# Mutational analysis of a nanobody designed against a DUF3168 protein

The target was a DUF3168 domain-containing protein from Actinomycetes.

Target sequence: MADVDIESELVAHLKPVLDELGAAGVGPEMRPDSPLPFIQVTALPATQELQSWDGRLSLDRLDADVDVYAAKKVTARDVGQAVRARLAVPLASRAATISRRPALTPRPDRNENVRRYGAAVSFLARS

Starting nanobody, numbered sequentially along the chain: EVQLVESGGGLVQAGGSLRLSCAASGFTSNVLATGWYRQAPGKQRVVVASIYRDDSIYYANSVKGRFTISRDNAKNTVYLQMNSLKPEDTAVYYCARLELIRGVLLPSWGQGTQVTVSS

The two are predicted to dock like this:
Amino acid sequence: MADVDIESELVAHLKPVLDELGAAGVGPEMRPDSPLPFIQVTALPATQELQSWDGRLSLDRLDADVDVYAAKKVTARDVGQAVRARLAVPLASRAATISRRPALTPRPDRNENVRRYGAAVSFLARS
Amino acid sequence: EVQLVESGGGLVQAGGSLRLSCAASGFTSNVLATGWYRQAPGKQRVVVASIYRDDSIYYANSVKGRFTISRDNAKNTVYLQMNSLKPEDTAVYYCARLELIRGVLLPSWGQGTQVTVSS
């Protein structure tokens, strides 16, 4: 498995979205008292490996969920669009490359007072 | 292109009030948020209040209950009503508007207005 902490890398990468939008936070844990809007980043357990045919390049696929929580749907959607736009920018550390960044779409949440948009983002990292 | 002009700053005694205005010129069609930020001498610029397209509002804890953000769409203007001012509120206040156009996040900033609260 690649030795990159994709959760921490992605949290740092998305922080400028918060600075520009005045959003309350980004991090791995959404709590009931988290201020909104909030961007949650969660590393997913699945990892896939790719190897070049000559064996000189070995890549792990890392996945993370990115979820935007907001009080109302339009804000969740708009912040989600800003998050996706930010994912077009390469990670500063260059420890992993974003390989798939689908649009964020509505996800159900058991808390009726929040709206949630999310997607799984994929990365390639050398292993 | 959007130009933002802040007004309403000045010198006020502690406990007093000021109302800041942020008037925008030009057409904007996909505004995600408009916000007020402040920068005290020697400190980082921090968010004070934001208003989103659907009227969702965020306040920094230090100003909750004292400051009110509002918007007048007919005038393309966002306001910050500042009550019960404290010397700690002394800063340059900036208005910022964020648009998402064709997948590019485009911030616009005003030049800032000085607020000074004397004891």
């Amino acid at each position: 498995m690649a030795d990159v902490d994709i959760e921490s890398e992605l949290v740092a990468h998305l922080k400028p979205v918060l600075d520009e939008l005045g959003a309350a936070g980004v991090g791995p844990e959404m709590r009931p008292d988290s201020p909104l809007p909030f961007i949650q980043v969660t590393a997913l357990p699945a990892t896939q490996e790719l190897q070049s045919w000559d064996g000189r390049l070995s890549l792990d696929r890392l996945d993370a969920d990115v979820d935007v929580y907001a009080a109302k749907k339009v804000t969740a959607r708009d912040v989600g669009q800003a998050v996706r736009a930010r994912l077009a920018v390469p990670l500063a550390s260059r420890a992993a490359t974003i390989s798939r960044r689908p649009a964020l779409t509505p996800r159900p949440d058991r808390n009726e007072n929040v709206r949630r948009y999310g997607a799984a983002v994929s990365f390639l990292a050398r292993s | 292109e959007v130009q933002l002009v802040e007004s309403g700053g000045g010198l006020v005694q502690a406990g007093g009030s000021l109302r800041l205005s942020c008037a925008a010129s030009g057409f904007t069609s996909n505004v995600l948020a408009t916000g007020w930020y402040r920068q005290a001498p020697g400190k980082q610029r921090v968010v004070v209040a934001s208003i989103y397209r659907d009227d969702s509002i965020y306040y920094a804890n230090s100003v909750k209950g004292r400051f009110t953000i509002s918007r007048d769409n007919a005038k393309n203007t966002v306001y910050l009503q500042m009550n019960s001012l404290k010397p700690e509120d002394t800063a340059v206040y900036y208005c910022a508007r964020l648009e998402l156009i064709r997948g590019v996040l485009l911030p616009s900033w005003g030049q800032g207005t000085q607020v000074t609260v004397s004891s």

All structures and binding effects were computed, not measured, and may be mistaken.

## CDR1 and CDR2 at the target helices

In round 1, the affinity of the p.Tyr52Phe variant was estimated to be close to that of the parent sequence, the best design so far. In CDR2, Tyr52 had rested against target Pro37 and Thr75 and hydrogen-bonded to the backbone of target Leu21. Phenylalanine kept the packing without the bond, while binder Leu105 lost contact with target Glu20. The hydroxyl appeared dispensable, but the mutation was not adopted.

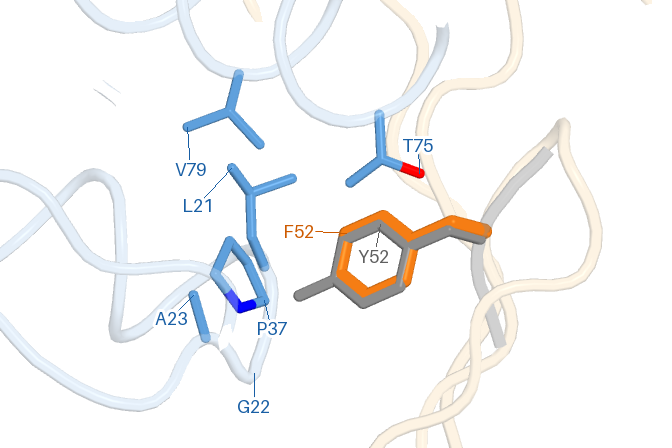
The p.Tyr52Phe site, with the old side chain in gray, the new one in orange and target residues including Leu21, Pro37 and Thr75 in blue. Each close-up shows one of several predicted models, with close polar atoms joined by dashes; the text follows the consensus of the predictions, so the two can differ.

In round 2, p.Leu32Ile was predicted to boost binding. Leu32 in CDR1 had touched only target Asp78, whereas isoleucine also reached target Leu21. Branching nearer the backbone probably helped it bridge the two helices and add hydrophobic contact. This variant became the parent sequence.

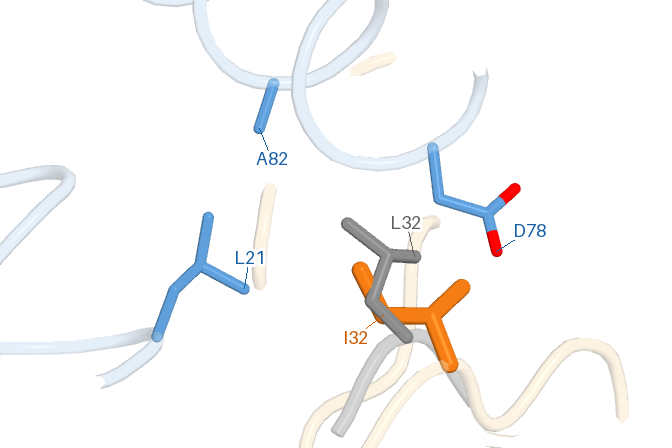
The p.Leu32Ile site with target Leu21, Asp78 and Ala82.

The p.Arg53Leu mutation of round 3 severely compromised predicted affinity and was discarded. Arg53 in CDR2 had lain against target Val74 and formed a salt bridge with target Asp78, despite the like charge of target Arg77 nearby. With leucine, no reliable binding mode emerged, possibly because that charge pairing was gone.

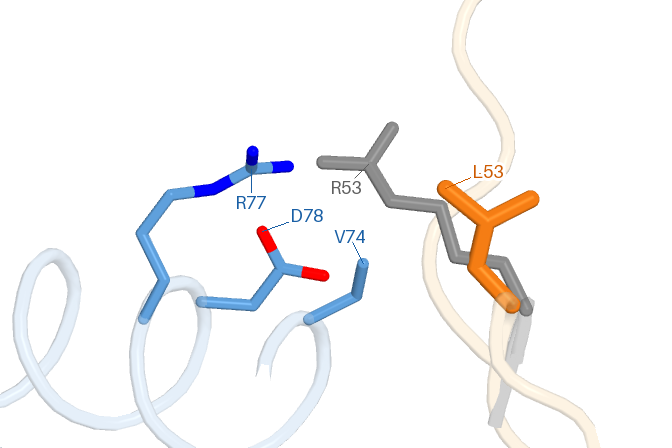
The p.Arg53Leu variant laid onto the earlier pose, with target Val74, Arg77 and Asp78.

In round 4, the estimated affinity of p.Arg53Phe was far below that of the parent sequence. The nanobody was modelled in a different pose, with Phe53 against target Ala96, Thr97, Ala125 and Arg126. An aromatic ring was apparently no substitute for a positive charge beside target Asp78, and arginine was retained.

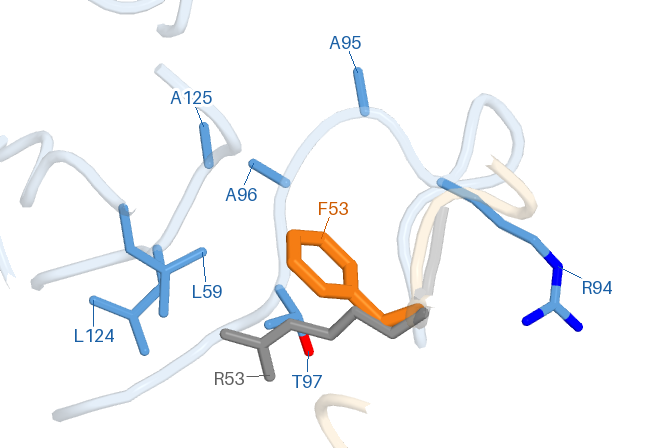
The p.Arg53Phe site, with the old binder laid onto the new pose near target Ala96, Thr97 and Ala125.

## CDR3 near target Glu20 and CDR2 near target Thr75

In round 5, p.Pro107Phe strengthened computed binding and was carried forward. Pro107 in CDR3 had made no consistent contact, whereas phenylalanine lay against target Asp19 and Glu20. Reaching this helix end seemed to outweigh the loss of contacts between binder Leu105 and target Glu20 and Leu21, although relief of proline's backbone constraint may also have helped.

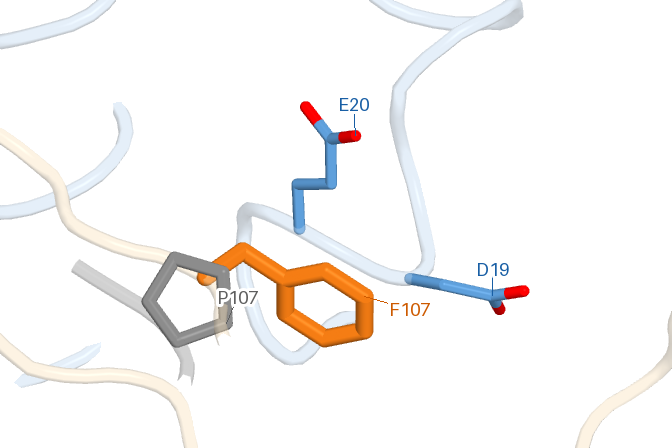
The p.Pro107Phe site with target Asp19 and Glu20.

The p.Asp54Gln mutation of round 6 was predicted to impair affinity greatly and was rejected. Asp54 in CDR2 had nestled against target Lys72 and Val74, hydrogen-bonding through its own backbone to Lys72 and also bonding to the backbone and side chain of target Thr75. The variant could not be placed on the target with confidence. The longer, neutral glutamine probably could not reproduce this close polar fit.

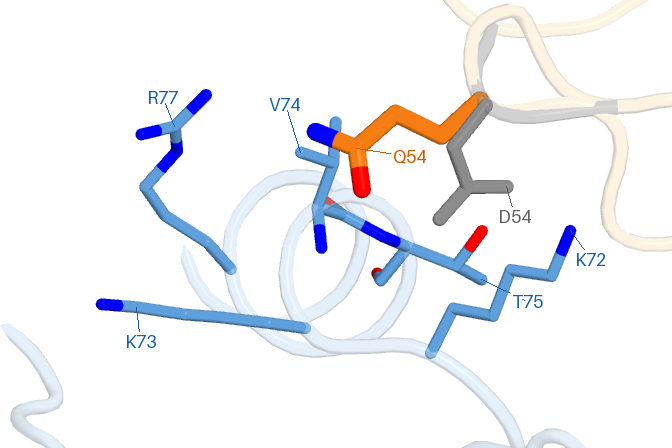
The p.Asp54Gln variant laid onto the earlier pose, with target Lys72, Val74 and Thr75.

In round 7, the affinity of the p.Leu98Ser variant was estimated to exceed that of the parent sequence, which it replaced. Leu98 in CDR3 had pressed against target Glu20 and Leu21, while serine hydrogen-bonded to the Glu20 backbone. Binder Ile32 and Ala33 gained contact with target Leu21, and binder Tyr37 exchanged packing against target Asp19 for a bond to its backbone. A small polar residue may have let the neighbouring surface settle more closely.

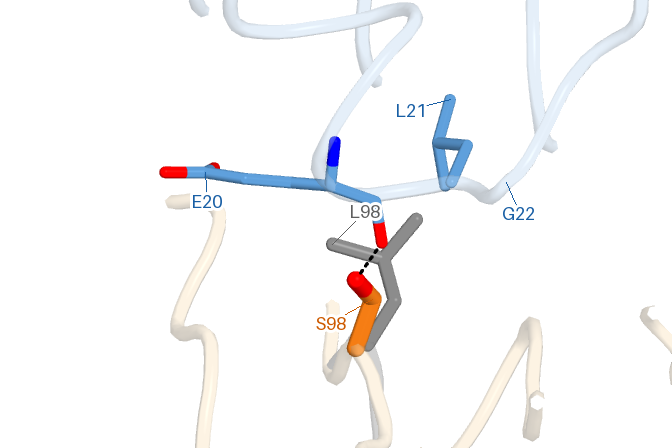
The p.Leu98Ser site with target Glu20, Leu21 and Gly22.

In round 8, p.Tyr52Arg sharply reduced modelled binding and was dropped. Arginine still reached target Gly22 and Pro37 but lost tyrosine's contact with target Thr75 and its bond to the target Leu21 backbone. The pose shifted, and binder Tyr37 lost its bonds to target Asp19 and Gly22. Together with round 1, this suggested that the site suited a flat ring better than a flexible, charged chain.

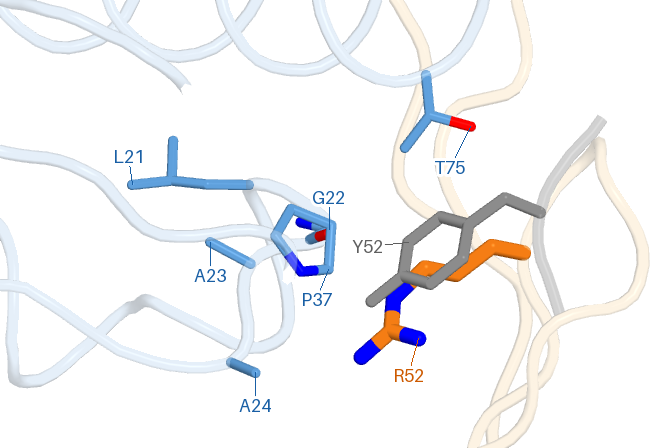
The p.Tyr52Arg site with target Leu21, Gly22, Pro37 and Thr75.

## CDR3 along the backbone of target Glu20

The p.Ser98Tyr mutation of round 9 compromised predicted affinity, so serine stayed. Tyrosine traded the backbone hydrogen bond for packing against target Glu20 and Leu21. Binder Ser50 and Tyr58 gained contacts, but binder Ala33 left target Leu21 and binder Tyr37 lost its bonds to the target backbone. The bulky ring probably disturbed the fit that serine had allowed.

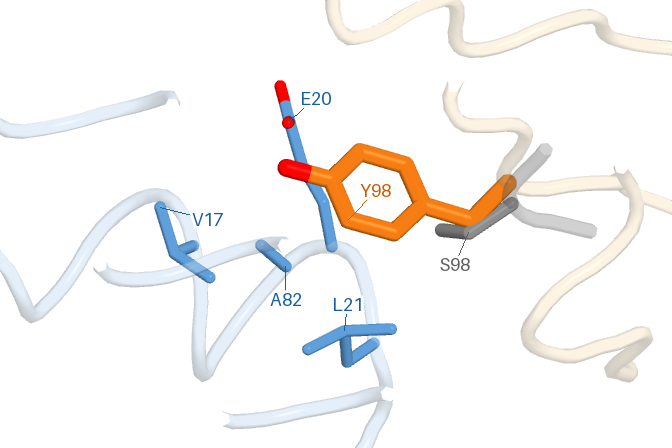
The p.Ser98Tyr site with target Val17, Glu20, Leu21 and Ala82.

In round 10, the estimated affinity of p.Phe107His was similar to that of the parent sequence, which was retained. Histidine lay against target Glu20, as phenylalanine had, and added a hydrogen bond to its backbone. That bond may only have repaid the cost of removing water from the polar groups.

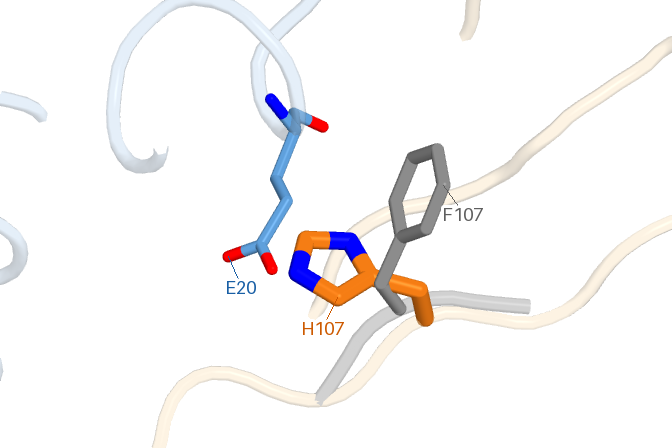
The p.Phe107His site with target Glu20.

In round 11, p.Ser98Val was predicted to reduce binding and was not kept. Valine touched target Leu21 but had no hydroxyl to offer the target Glu20 backbone, and the same contacts of binder Ala33 and Tyr37 disappeared as in round 9. Since leucine, tyrosine and valine all trailed serine, this position seemed to favor a very small hydrogen-bond donor.

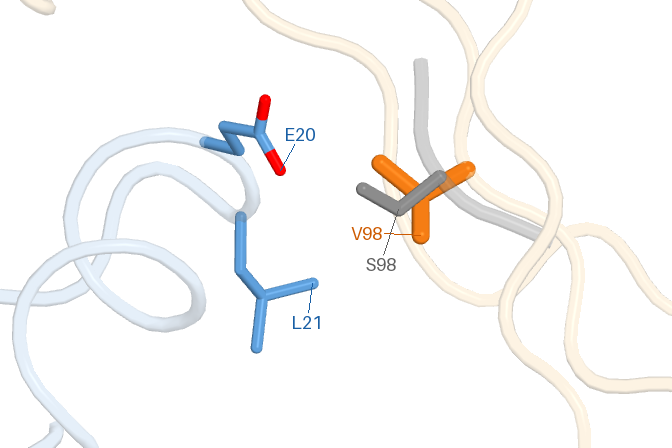
The p.Ser98Val site with target Glu20 and Leu21.

## The CDR2 flank

The p.Ser56Lys mutation of round 12 caused a large loss of computed affinity and was discarded. Binder Ser56 had hydrogen-bonded to target Thr75, whereas the lysine variant yielded no dependable model of the complex. A long, positive side chain may have been hard to accommodate there, particularly near target Lys72.

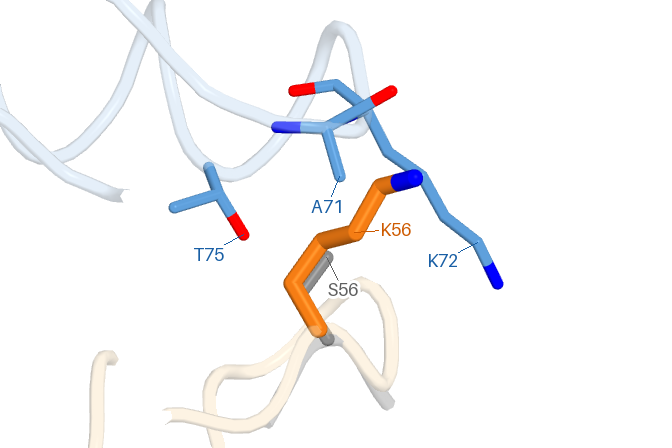
The p.Ser56Lys variant laid onto the earlier pose, with target Ala71, Lys72 and Thr75.

In round 13, the affinity of p.Tyr58Met was estimated to roughly match that of the parent sequence, and tyrosine stayed. Methionine preserved the contacts with target Ala24 and Pro35 and extended them to target Leu36 and Pro37. These nonpolar loop residues appeared to accept either a ring or a flexible hydrophobic chain.

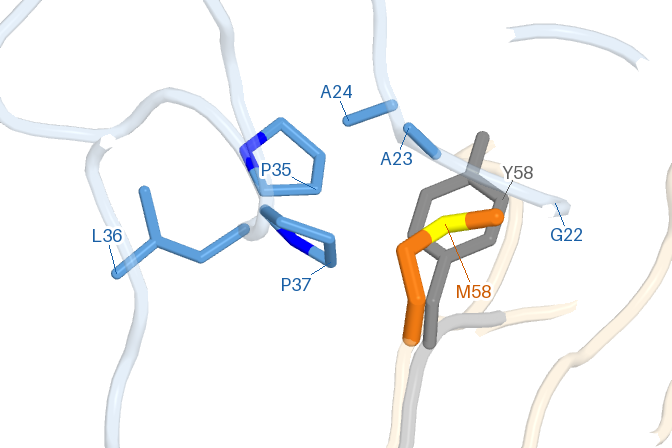
The p.Tyr58Met site with target Ala24, Pro35, Leu36 and Pro37.

## CDR3 beside target Asp19 and Glu20

In round 14, p.Phe107Arg did not appreciably alter predicted binding and was not adopted. Arginine kept the contact with target Glu20 and added a salt bridge to target Asp19 and a hydrogen bond to its backbone. Binder Ala33 and Tyr58 lost contact with target Leu21 and Ala24, respectively, which may have offset the favorable charge pairing.

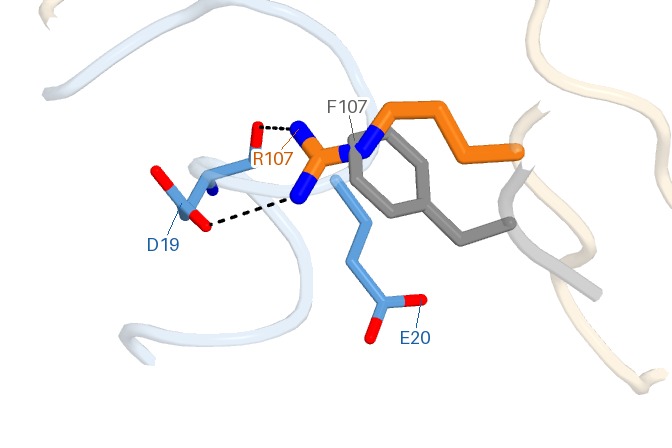
The p.Phe107Arg site with target Asp19 and Glu20.

The p.Phe107Asn mutation of round 15 spared modelled affinity, and phenylalanine remained in the parent sequence. Asparagine also rested against target Glu20 and, like histidine, bonded to its backbone. Every replacement for proline shared this packing, suggesting that reaching target Glu20 mattered more than aromaticity or charge.

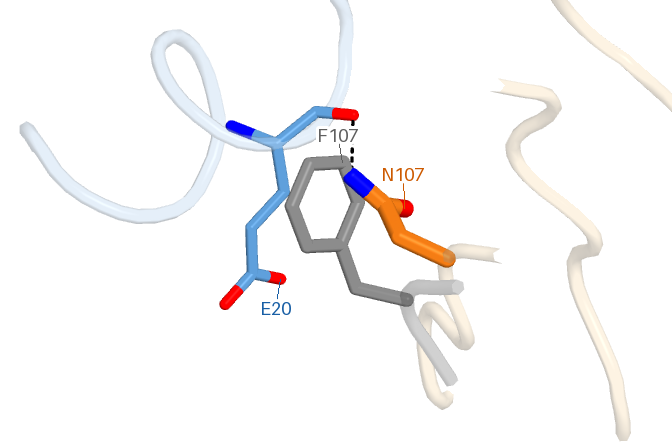
The p.Phe107Asn site with target Glu20.

## The target helix around Asp78 and Gln81

In round 16, the affinity of the p.Arg53Asn variant was estimated to be lower than that of the parent sequence, so arginine was kept. Asparagine only grazed target Val74 and Asp78, forfeiting the salt bridge, and binder Ala33 lost contact with target Leu21. A polar residue seemed less disruptive here than the hydrophobic ones tried earlier, but lacked arginine's reach and charge.

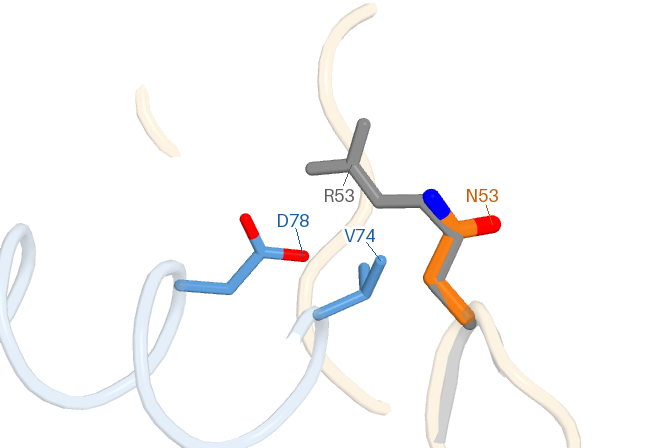
The p.Arg53Asn site with target Val74 and Asp78.

In round 17, p.Ile32Gly was predicted to weaken binding greatly and was rejected. Isoleucine had spanned target Leu21 and Asp78, whereas glycine merely brushed target Leu21 and Gly22. Binder Val31 now met target Asp78 and Ala82, but binder Ala33 lost its packing and binder Tyr37 its hydrogen bonds. Removing the side chain probably left a gap and loosened CDR1.

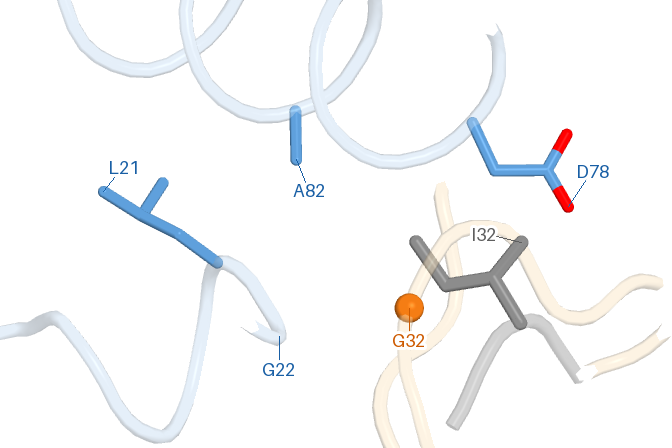
The p.Ile32Gly site with target Leu21, Gly22, Asp78 and Ala82.

The p.Leu100Arg mutation of round 18 compromised computed affinity and was not kept. Arginine maintained this CDR3 position's packing against target Gln81 and added a hydrogen bond to it, while binder Ala33 lost contact with target Leu21. That loss had been tolerated in other rounds, so the contacts did not clearly explain the decline.

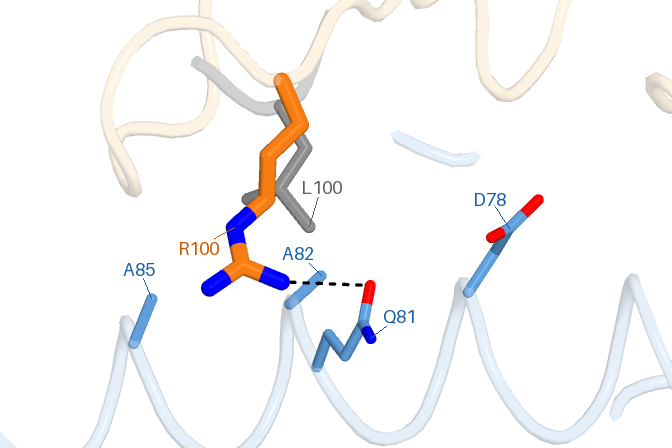
The p.Leu100Arg site with target Asp78, Gln81, Ala82 and Ala85.

## The whole interface

The best design was p.Leu32Ile+p.Leu98Ser+p.Pro107Phe. Its interface was modelled with confidence, and it was predicted to bind far better than the starting nanobody.

Final sequence: EVQLVESGGGLVQAGGSLRLSCAASGFTSNVIATGWYRQAPGKQRVVVASIYRDDSIYYANSVKGRFTISRDNAKNTVYLQMNSLKPEDTAVYYCARSELIRGVLLFSWGQGTQVTVSS

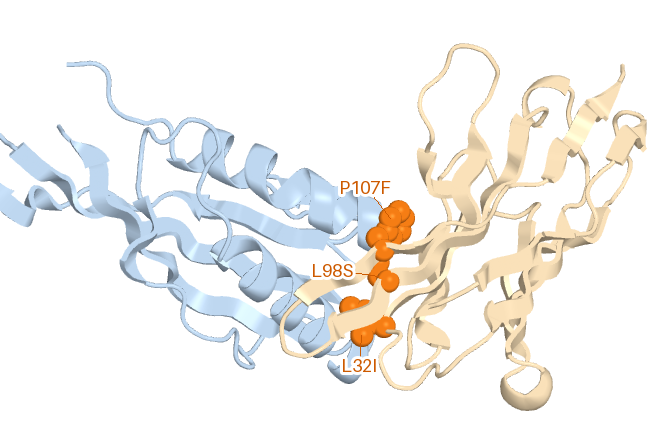
The final complex, with the target in pale blue, the binder in pale orange and the side chains of p.Leu32Ile+p.Leu98Ser+p.Pro107Phe as orange spheres.

Along the target stretch from Lys72 to Asp78, the predictions favored a closely matched polar CDR2, with binder Arg53 paired with target Asp78 and the short binder residues Asp54 and Ser56 bonded to target Thr75. They also favored an aromatic ring at binder position 52, isoleucine at 32 to bridge the helices, and serine at 98 to meet the target Glu20 backbone. Framework Tyr37, though never mutated, bonded to the target backbone nearby. Binder position 107 accepted varied side chains that reached target Glu20, and position 58 accepted tyrosine or methionine.

The binder residues that the predictions disfavored were glycine at 32, arginine at 52 or 100, uncharged and especially hydrophobic residues at 53, the longer glutamine at 54 and lysine at 56, bulkier side chains at 98, and proline at 107.